Biochemist: The target is a bacterial protein, copper-exporting P-type ATPase A.

Target sequence: MLKLKVEGMTCNHCVMAVKKALSRGPGVERAEVSLERGEALVEGNADPKALIQAVEAEGYRAEVLA

Starting antibody Fv: VH: QVQLQQSGAELAKPGASVNLSCKASGYTFTSYNMHWVKQRPGQGLEWIGYIYPGSGYTSYNQQFKDKATLTADKSSSTAYMQLSRLTYEDSSVYYCAREKSASEPDEEDGRVWGTGTTVTVSS VL: DVLMTQIPLSLPVSLGDQASISCRSSQNLLSDDGINFLEWYLQKPGQSPKLLIYKGSNRASGVPDRFSGSGSGTDFTLKISRVEAEDLGVYYCFQDWHLPDTFGSGTKLEIK

Co-folded model of the target and the binder:
Amino acid sequence: MLKLKVEGMTCNHCVMAVKKALSRGPGVERAEVSLERGEALVEGNADPKALIQAVEAEGYRAEVLA
Amino acid sequence: QVQLQQSGAELAKPGASVNLSCKASGYTFTSYNMHWVKQRPGQGLEWIGYIYPGSGYTSYNQQFKDKATLTADKSSSTAYMQLSRLTYEDSSVYYCAREKSASEPDEEDGRVWGTGTTVTVSS
Amino acid sequence: DVLMTQIPLSLPVSLGDQASISCRSSQNLLSDDGINFLEWYLQKPGQSPKLLIYKGSNRASGVPDRFSGSGSGTDFTLKISRVEAEDLGVYYCFQDWHLPDTFGSGTKLEIK
Repeated sequence: MLKLKVEGMTCNHCVMAVKKALSRGPGVERAEVSLERGEALVEGNADPKALIQAVEAEGYRAEVLA
Repeated sequence: QVQLQQSGAELAKPGASVNLSCKASGYTFTSYNMHWVKQRPGQGLEWIGYIYPGSGYTSYNQQFKDKATLTADKSSSTAYMQLSRLTYEDSSVYYCAREKSASEPDEEDGRVWGTGTTVTVSS
Repeated sequence: DVLMTQIPLSLPVSLGDQASISCRSSQNLLSDDGINFLEWYLQKPGQSPKLLIYKGSNRASGVPDRFSGSGSGTDFTLKISRVEAEDLGVYYCFQDWHLPDTFGSGTKLEIK
């Protein structure tokens, strides 16, 4: 389980865009996004760098949380 | 007003390469994904991939991974698609299409499409 | 790849008729959040595609209310209540939930 902090999400449309981007990533089985927490949880065997780039391609900032 | 101006028709020989351009205006070029779509004469539409000009991130349809290369020039607000090792089956109209940014108010007008560039491969 | 199957492939009509176009996907397009990632496009001769319906059932800006989309998951329908001459062309369904993004095979709406 990989946890990301996602900055810039301000509405349900933002959550949907981030969830779509993460869910389409190679090795991702499931993605959950919390608007309130500004966080995403990713299940599967995915490269964290690729996930960050995919989120940033939607116009948000992302980083891995330890 | 958002516009995507695509380059003019291309005539090429088998084995050559062509570079198609899509010049964007009326919005912040680096903030939106740019998609590319192929349409062979009298046939349906095929998604090629997209580029995010802000970072250069690309995502390709596996069918096109060895055929198409997507790039973007931030200074000219222009997206490019290079098609390599052309065959007669690459003869098509190619569209660029800007995806709506998720960070803007949701008007859901869908993608903004360019006018298409016709590529003809003949000997 | 998600296969998008449209029926019929050709739909001859008279002006004023009701038209109905079916799209089936080989995989579920409904997200956990209840969003259908299914769009409908019209492509008129010599033009680029134009969005008609997004998220399965929402009309895009400027699209007349005679166009309606319905369905969920794997089965979707586009209806035109009273066909006008400007509605002629090829209709495509499109999904962008599963990579790669895929279009349906198209339905040509034409005059009898």

Structural biologist: All structures and binding effects here are computed predictions, not laboratory measurements.

Biochemist: Numbering each chain sequentially, the first trial puts histidine in place of heavy-chain Ser101, tyrosine in place of light-chain Asp33 and alanine in place of light-chain Asp96. What happens?

Structural biologist: The starting antibody has no reliable placement on the target, so their contacts are unknown. The variant ranks lower. Its placement is also uncertain, leaving no structural explanation.

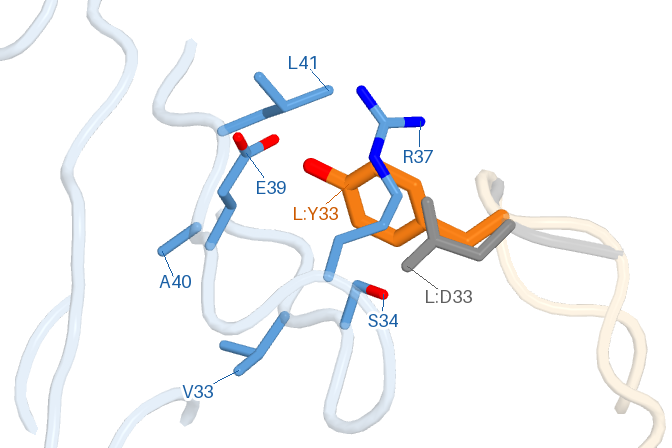
Tyrosine in place of light-chain Asp33 near target Ser34, Arg37 and Glu39, with the old binder overlaid on the new pose (old side chain gray, new orange, target blue). Only one of the repeated predictions is pictured each time, with dashes for its possible hydrogen bonds; the discussion ignores those that don't recur across predictions.

Biochemist: What about serine in place of light-chain Trp97?

Structural biologist: This CDR-L3 tryptophan likewise has no assignable partner. The edit is disfavored by the calculation, though both poses are too uncertain to say why. The starting design remains our template.

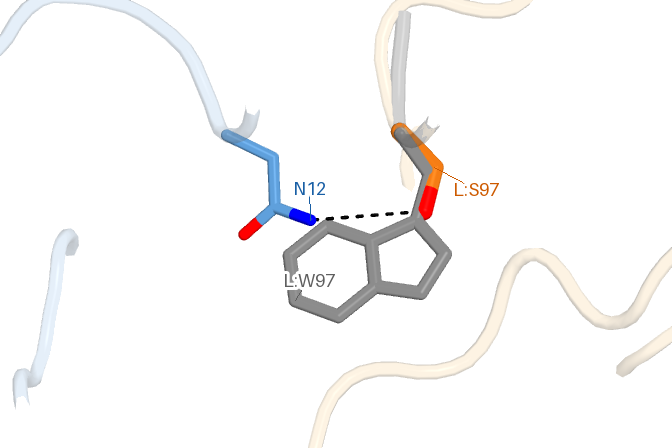
Serine in place of light-chain Trp97 near target Asn12, with the old binder overlaid on the new pose.

Biochemist: And leucine in place of heavy-chain Ala102, with phenylalanine in place of light-chain Lys55?

Structural biologist: Neither has known contacts yet. The pair is predicted to be beneficial and becomes the template. A credible pose appears, with Leu102 in CDR-H3 lying against target Met16, Ala17 and Lys20, while Phe55 makes no consistent contact. Leucine plausibly covers more of this helix's nonpolar surface, but the edits aren't separated.

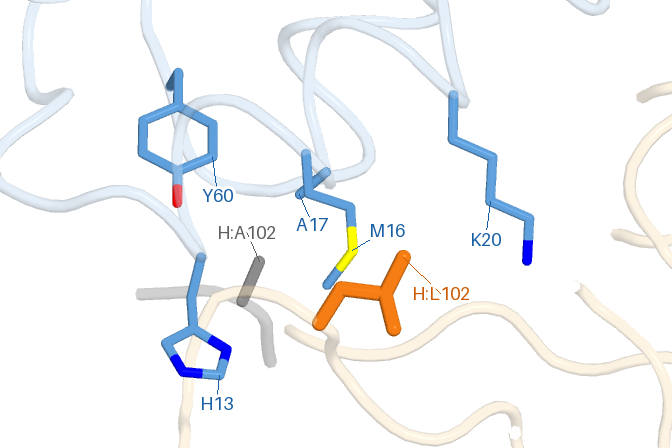
Leucine in place of heavy-chain Ala102, with target His13, Met16, Ala17 and Lys20.

Biochemist: How does serine in place of light-chain Asp32 fare?

Structural biologist: That CDR-L1 aspartate forms a salt bridge with target Lys19, although it also sits near the negative target Glu32. The variant ranks lower, and its pose becomes unreliable. The attraction probably matters more than the repulsion.

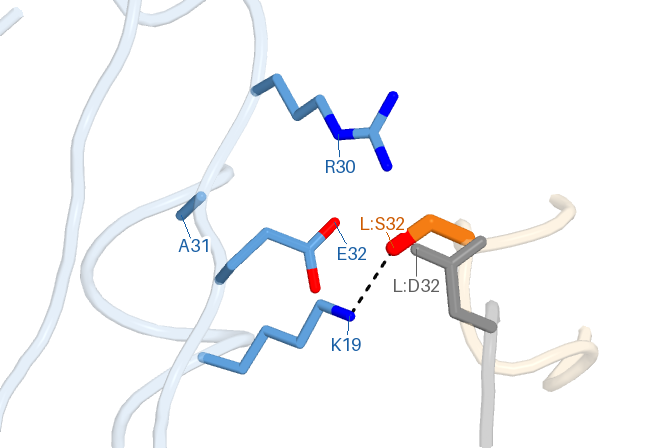
Serine in place of light-chain Asp32, with target Lys19 and Glu32.

Biochemist: Next is arginine in place of heavy-chain Ser101.

Structural biologist: The serine, in CDR-H3, has no regular partner. Arginine is favored by the calculation, and we keep it. It hydrogen-bonds to the backbone of target Glu58, and light-chain Asp96 gains a backbone hydrogen bond with target Lys20. The longer side chain seems to span a gap that serine cannot.

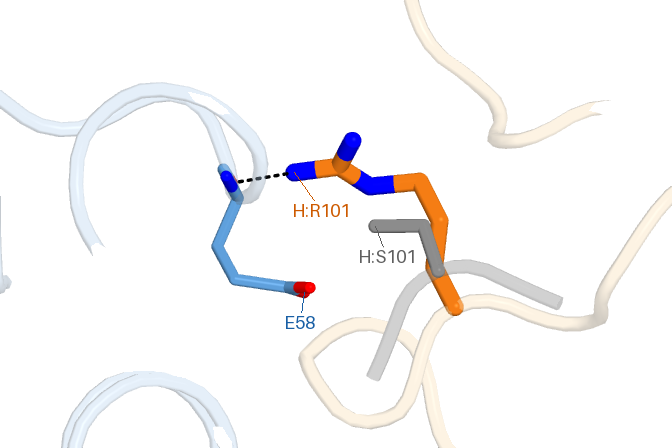
Arginine in place of heavy-chain Ser101, with target Glu58.

Biochemist: Suppose we put lysine in place of heavy-chain Arg101, and tyrosines in place of light-chain Asp96 and Asp101?

Structural biologist: The arginine holds the target's Glu58 backbone. Asp96 makes backbone hydrogen bonds with target Lys20 and Arg24 and a salt bridge with Lys20, while Asp101 pairs with Arg24. This variant is expected to be a much weaker binder, and has no dependable pose. Removing acids from a basic patch is a likely cause, though lysine could contribute.

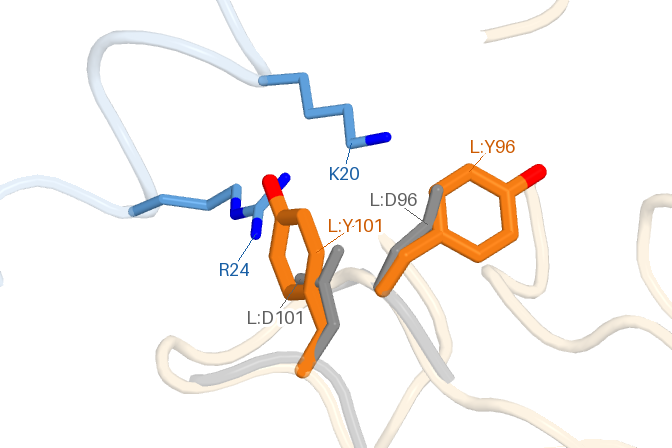
Tyrosines in place of light-chain Asp96 and Asp101 near target Lys20 and Arg24, with the variant overlaid on the earlier pose.

Biochemist: What about phenylalanine in place of heavy-chain Tyr52?

Structural biologist: This CDR-H2 tyrosine rests on target Ala57. The edit is predicted to be neutral, so the template stays. Phenylalanine contacts target Glu56 and Ala57, suggesting that the ring does the work without needing a hydroxyl.

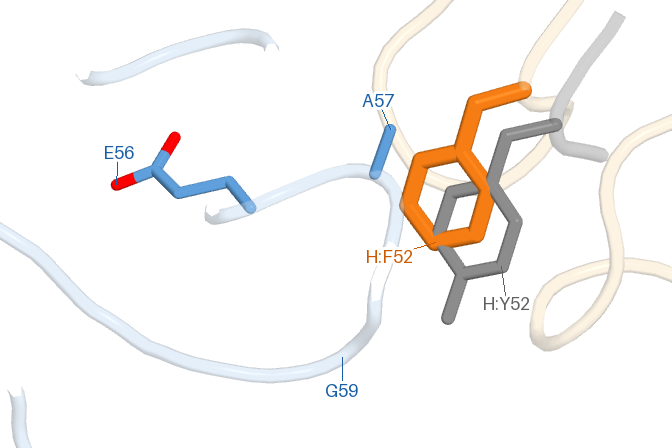
Phenylalanine in place of heavy-chain Tyr52, with target Glu56, Ala57 and Gly59.

Biochemist: And valine in place of heavy-chain Lys100?

Structural biologist: The lysine, in CDR-H3, has no lasting contact with the target. Valine is disfavored by the calculation. It makes no contact either, but light-chain Asp33 loses its salt bridge with target Lys19, while heavy-chain Tyr57 gains contact with target Ala50. The effect may be indirect, through loop shape.

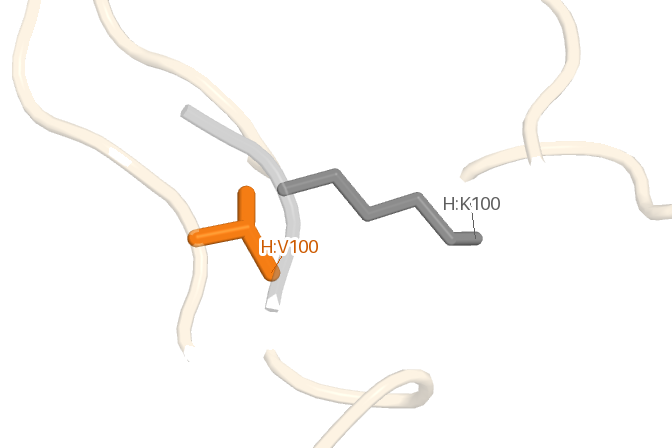
Valine in place of heavy-chain Lys100, with no target residue close enough to draw.

Biochemist: Now serine in place of light-chain Trp97 again, on the current template.

Structural biologist: Here the tryptophan leans on target Lys20. The edit ranks higher and is carried forward. Serine only grazes target Arg24, and light-chain Asp96 loses its backbone hydrogen bond with Lys20, so the contacts don't explain the gain. Evidently, an edit's predicted effect can depend on its background.

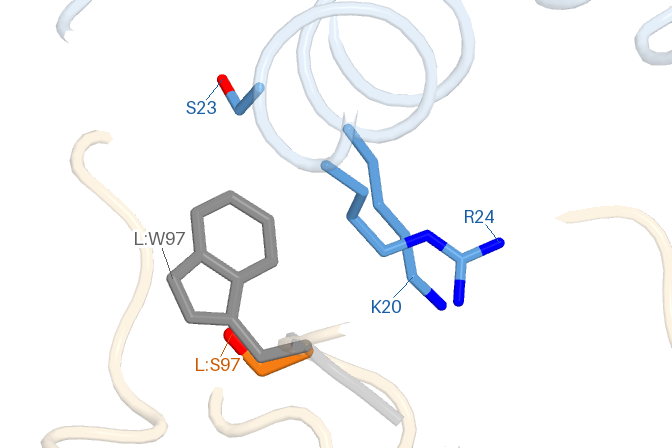
Serine in place of light-chain Trp97, with target Lys20, Ser23 and Arg24.

Biochemist: Then come phenylalanine in place of heavy-chain Ser103, threonine in place of light-chain Asp96 and glutamate in place of light-chain His98.

Structural biologist: Ser103 touches target Cys14. Asp96 has its salt bridge with target Lys20 and a backbone hydrogen bond with Arg24, which His98 just brushes. The combination is expected to be a stronger binder and becomes the template.

Phe103 settles against target His13 and Met16, Thr96 hydrogen-bonds with Lys20, and Glu98 still only brushes Arg24. The pose shifts, bringing heavy-chain Tyr50 and Tyr52 onto target Gln53, with a hydrogen bond from Tyr50. Heavy-chain Glu99 moves away from the like charge of target Glu58, while heavy-chain Leu102 and Pro105 leave Met16 and His13, respectively. The added aromatic packing may help, but no single edit can take the credit.

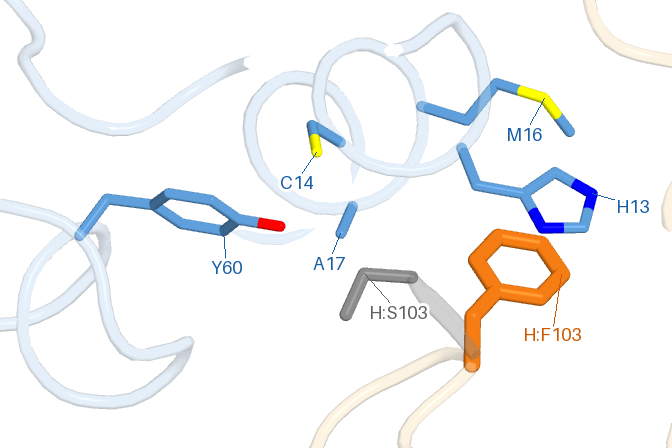
Phenylalanine in place of heavy-chain Ser103, with target His13, Cys14 and Met16.

Biochemist: What does valine in place of light-chain Ile35 do?

Structural biologist: This CDR-L1 isoleucine sits against target Met16. The variant ranks far lower. Valine still reaches Met16, but heavy-chain Tyr50 loses target Gln53, light-chain Thr96 loses its backbone hydrogen bond with target Lys20, and heavy-chain Glu99 nears target Glu58 again. Perhaps isoleucine's extra carbon helps set the angle of the whole interface.

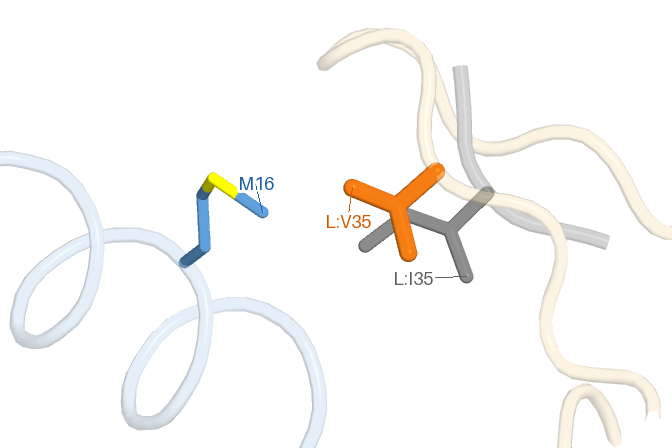
Valine in place of light-chain Ile35, with target Met16.

Biochemist: How about glycine in place of heavy-chain Glu99, methionine in place of heavy-chain Leu102 and valine in place of light-chain Leu99?

Structural biologist: Glu99 forms a salt bridge with target Arg24. Leu102 covers target Ala17 and Lys20 and has a backbone hydrogen bond with Glu58. Leu99 lies against Arg24 and bonds to it backbone to backbone. The set is predicted to be strongly deleterious, and no trustworthy pose remains. Lost charge pairing, a looser loop or altered packing could each be responsible.

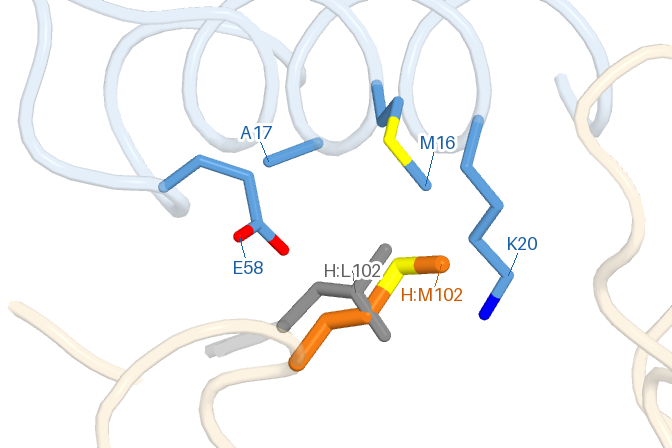
Methionine in place of heavy-chain Leu102 near target Met16, Ala17, Lys20 and Glu58, with the variant overlaid on the earlier pose.

Biochemist: And isoleucine in place of heavy-chain Arg101?

Structural biologist: The arginine now hydrogen-bonds to the backbone of target Ala57 and lies along Ala57, Glu58 and Gly59. Isoleucine is heavily disfavored by the calculation, and the placement becomes uncertain. A helix ends here, where exposed carbonyls typically welcome a positive hydrogen-bond donor, which isoleucine cannot supply.

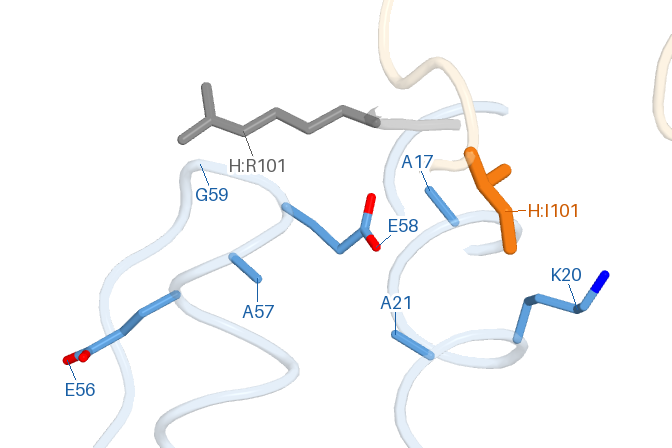
Isoleucine in place of heavy-chain Arg101, with target Ala57, Glu58 and Gly59.

Biochemist: Next, phenylalanine in place of heavy-chain Tyr52, together with aspartate in place of light-chain Thr96.

Structural biologist: Tyr52 covers target Gln53, Glu56 and Ala57, and Thr96 hydrogen-bonds with target Lys20. The pair ranks higher and becomes the template. Phenylalanine keeps the same neighbors. Aspartate keeps the backbone hydrogen bond and restores the salt bridge with Lys20, while light-chain Asp32 regains target Lys19. Better charge pairing is the likely reason.

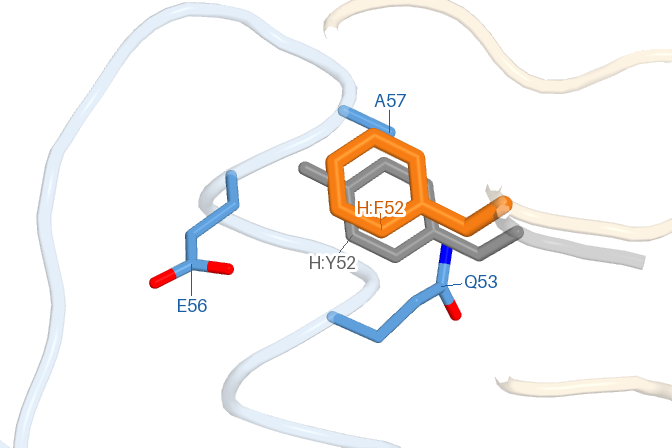
Phenylalanine in place of heavy-chain Tyr52, with target Gln53, Glu56 and Ala57.

Biochemist: What happens with just tyrosine in place of heavy-chain Phe52?

Structural biologist: The phenylalanine rests on target Gln53, Glu56 and Ala57. The reversal is predicted to be neutral, and the template keeps Phe52. Tyrosine touches the same residues, so either ring seems to serve. That points to light-chain Asp96 as the source of the previous gain.

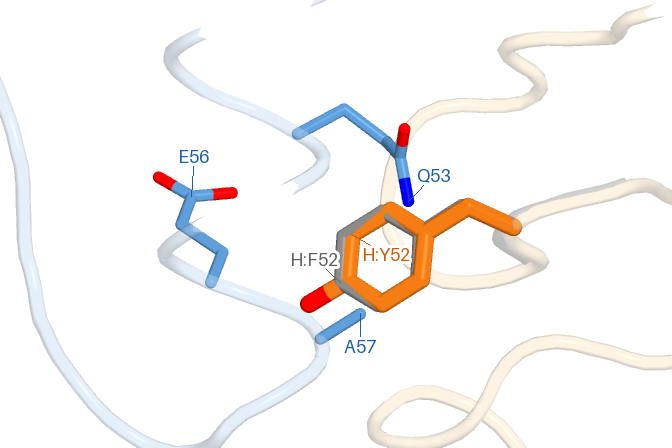
Tyrosine in place of heavy-chain Phe52, with target Gln53, Glu56 and Ala57.

Biochemist: And tyrosine in place of heavy-chain Phe52, plus tyrosine in place of heavy-chain Asp109 and lysine in place of light-chain Phe55?

Structural biologist: Phe52 has those same contacts, while neither Asp109 nor Phe55 consistently reaches the target. The variant is expected to be a far weaker binder. Tyr109 and Lys55 find no regular partners, and heavy-chain Tyr50 and Tyr52 both lose target Gln53. Since Tyr52 alone is neutral, one or both of the other edits probably act indirectly, perhaps by disturbing loop support.

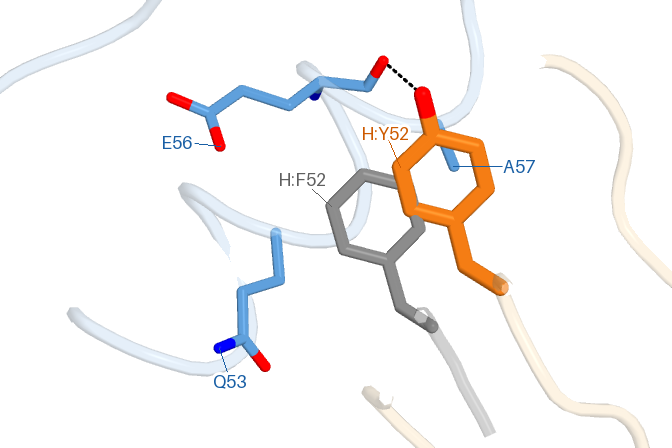
Tyrosine in place of heavy-chain Phe52, shown with target Gln53, Glu56 and Ala57.

Biochemist: What about tryptophan in place of heavy-chain Ser31 and serine in place of heavy-chain Asn33?

Structural biologist: Both sit in CDR-H1, with Ser31 skimming target Glu56 and Ala57, and Asn33 skimming Gln53 and Ala57. The pair ranks much lower. Each new residue only grazes Ala57. Heavy-chain Tyr50 stops lying against Gln53, and salt bridges vanish between heavy-chain Glu99 and target Arg24 and between light-chain Asp32 and target Lys19. Either edit might unsettle the neighboring loops.

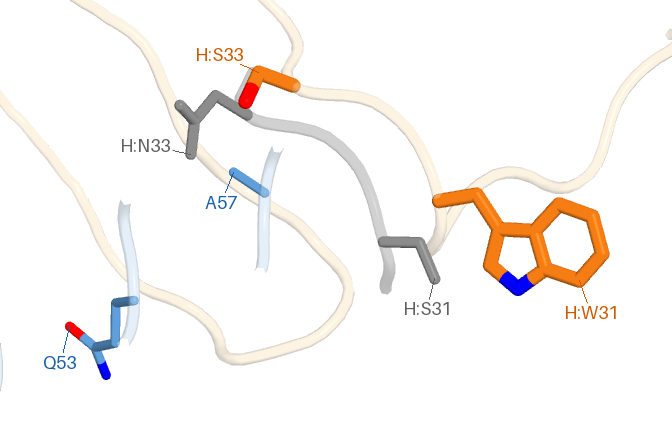
Tryptophan in place of heavy-chain Ser31 and serine in place of heavy-chain Asn33, with target Gln53 and Ala57.

Biochemist: Which design is best overall?

Structural biologist: The current template, which ranks far higher than the start and has a confidently predicted interface. Its retained edits are heavy-chain Phe52, Arg101, Leu102 and Phe103, and light-chain Phe55, Ser97 and Glu98.

Final sequence: VH: QVQLQQSGAELAKPGASVNLSCKASGYTFTSYNMHWVKQRPGQGLEWIGYIFPGSGYTSYNQQFKDKATLTADKSSSTAYMQLSRLTYEDSSVYYCAREKRLFEPDEEDGRVWGTGTTVTVSS VL: DVLMTQIPLSLPVSLGDQASISCRSSQNLLSDDGINFLEWYLQKPGQSPKLLIYFGSNRASGVPDRFSGSGSGTDFTLKISRVEAEDLGVYYCFQDSELPDTFGSGTKLEIK

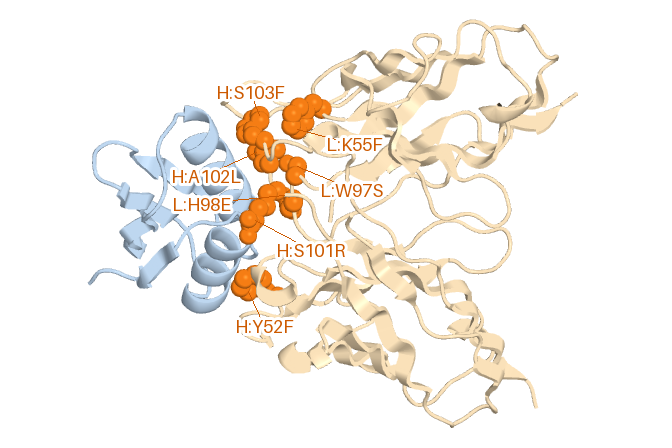
The final complex, with the target pale blue, the binder pale orange and side chains that differ from the start as orange spheres.

Biochemist: So what does this target want from a binder?

Structural biologist: The predictions favor acids facing its basic helix: light-chain Asp32 and Asp33 at target Lys19, light-chain Asp96 at Lys20, and light-chain Asp101 and heavy-chain Glu99 at Arg24. They favor sizable nonpolar side chains along that helix too: heavy-chain Phe103 and light-chain Ile35 on Met16, heavy-chain Leu102 and light-chain Phe37 on Lys20, and light-chain Leu99 on Arg24.

On the other helix, they favor aromatic rings at heavy-chain positions 50, 52 and 57 around target Gln53, with heavy-chain Arg101 reaching the backbone of target Ala57.

They argue against removing those acids, shortening light-chain Ile35, replacing heavy-chain Arg101 with a nonpolar residue, or restoring light-chain Trp97 in this pose. They also warn against assuming that residues with little or no target contact, such as heavy-chain Lys100, are free to change.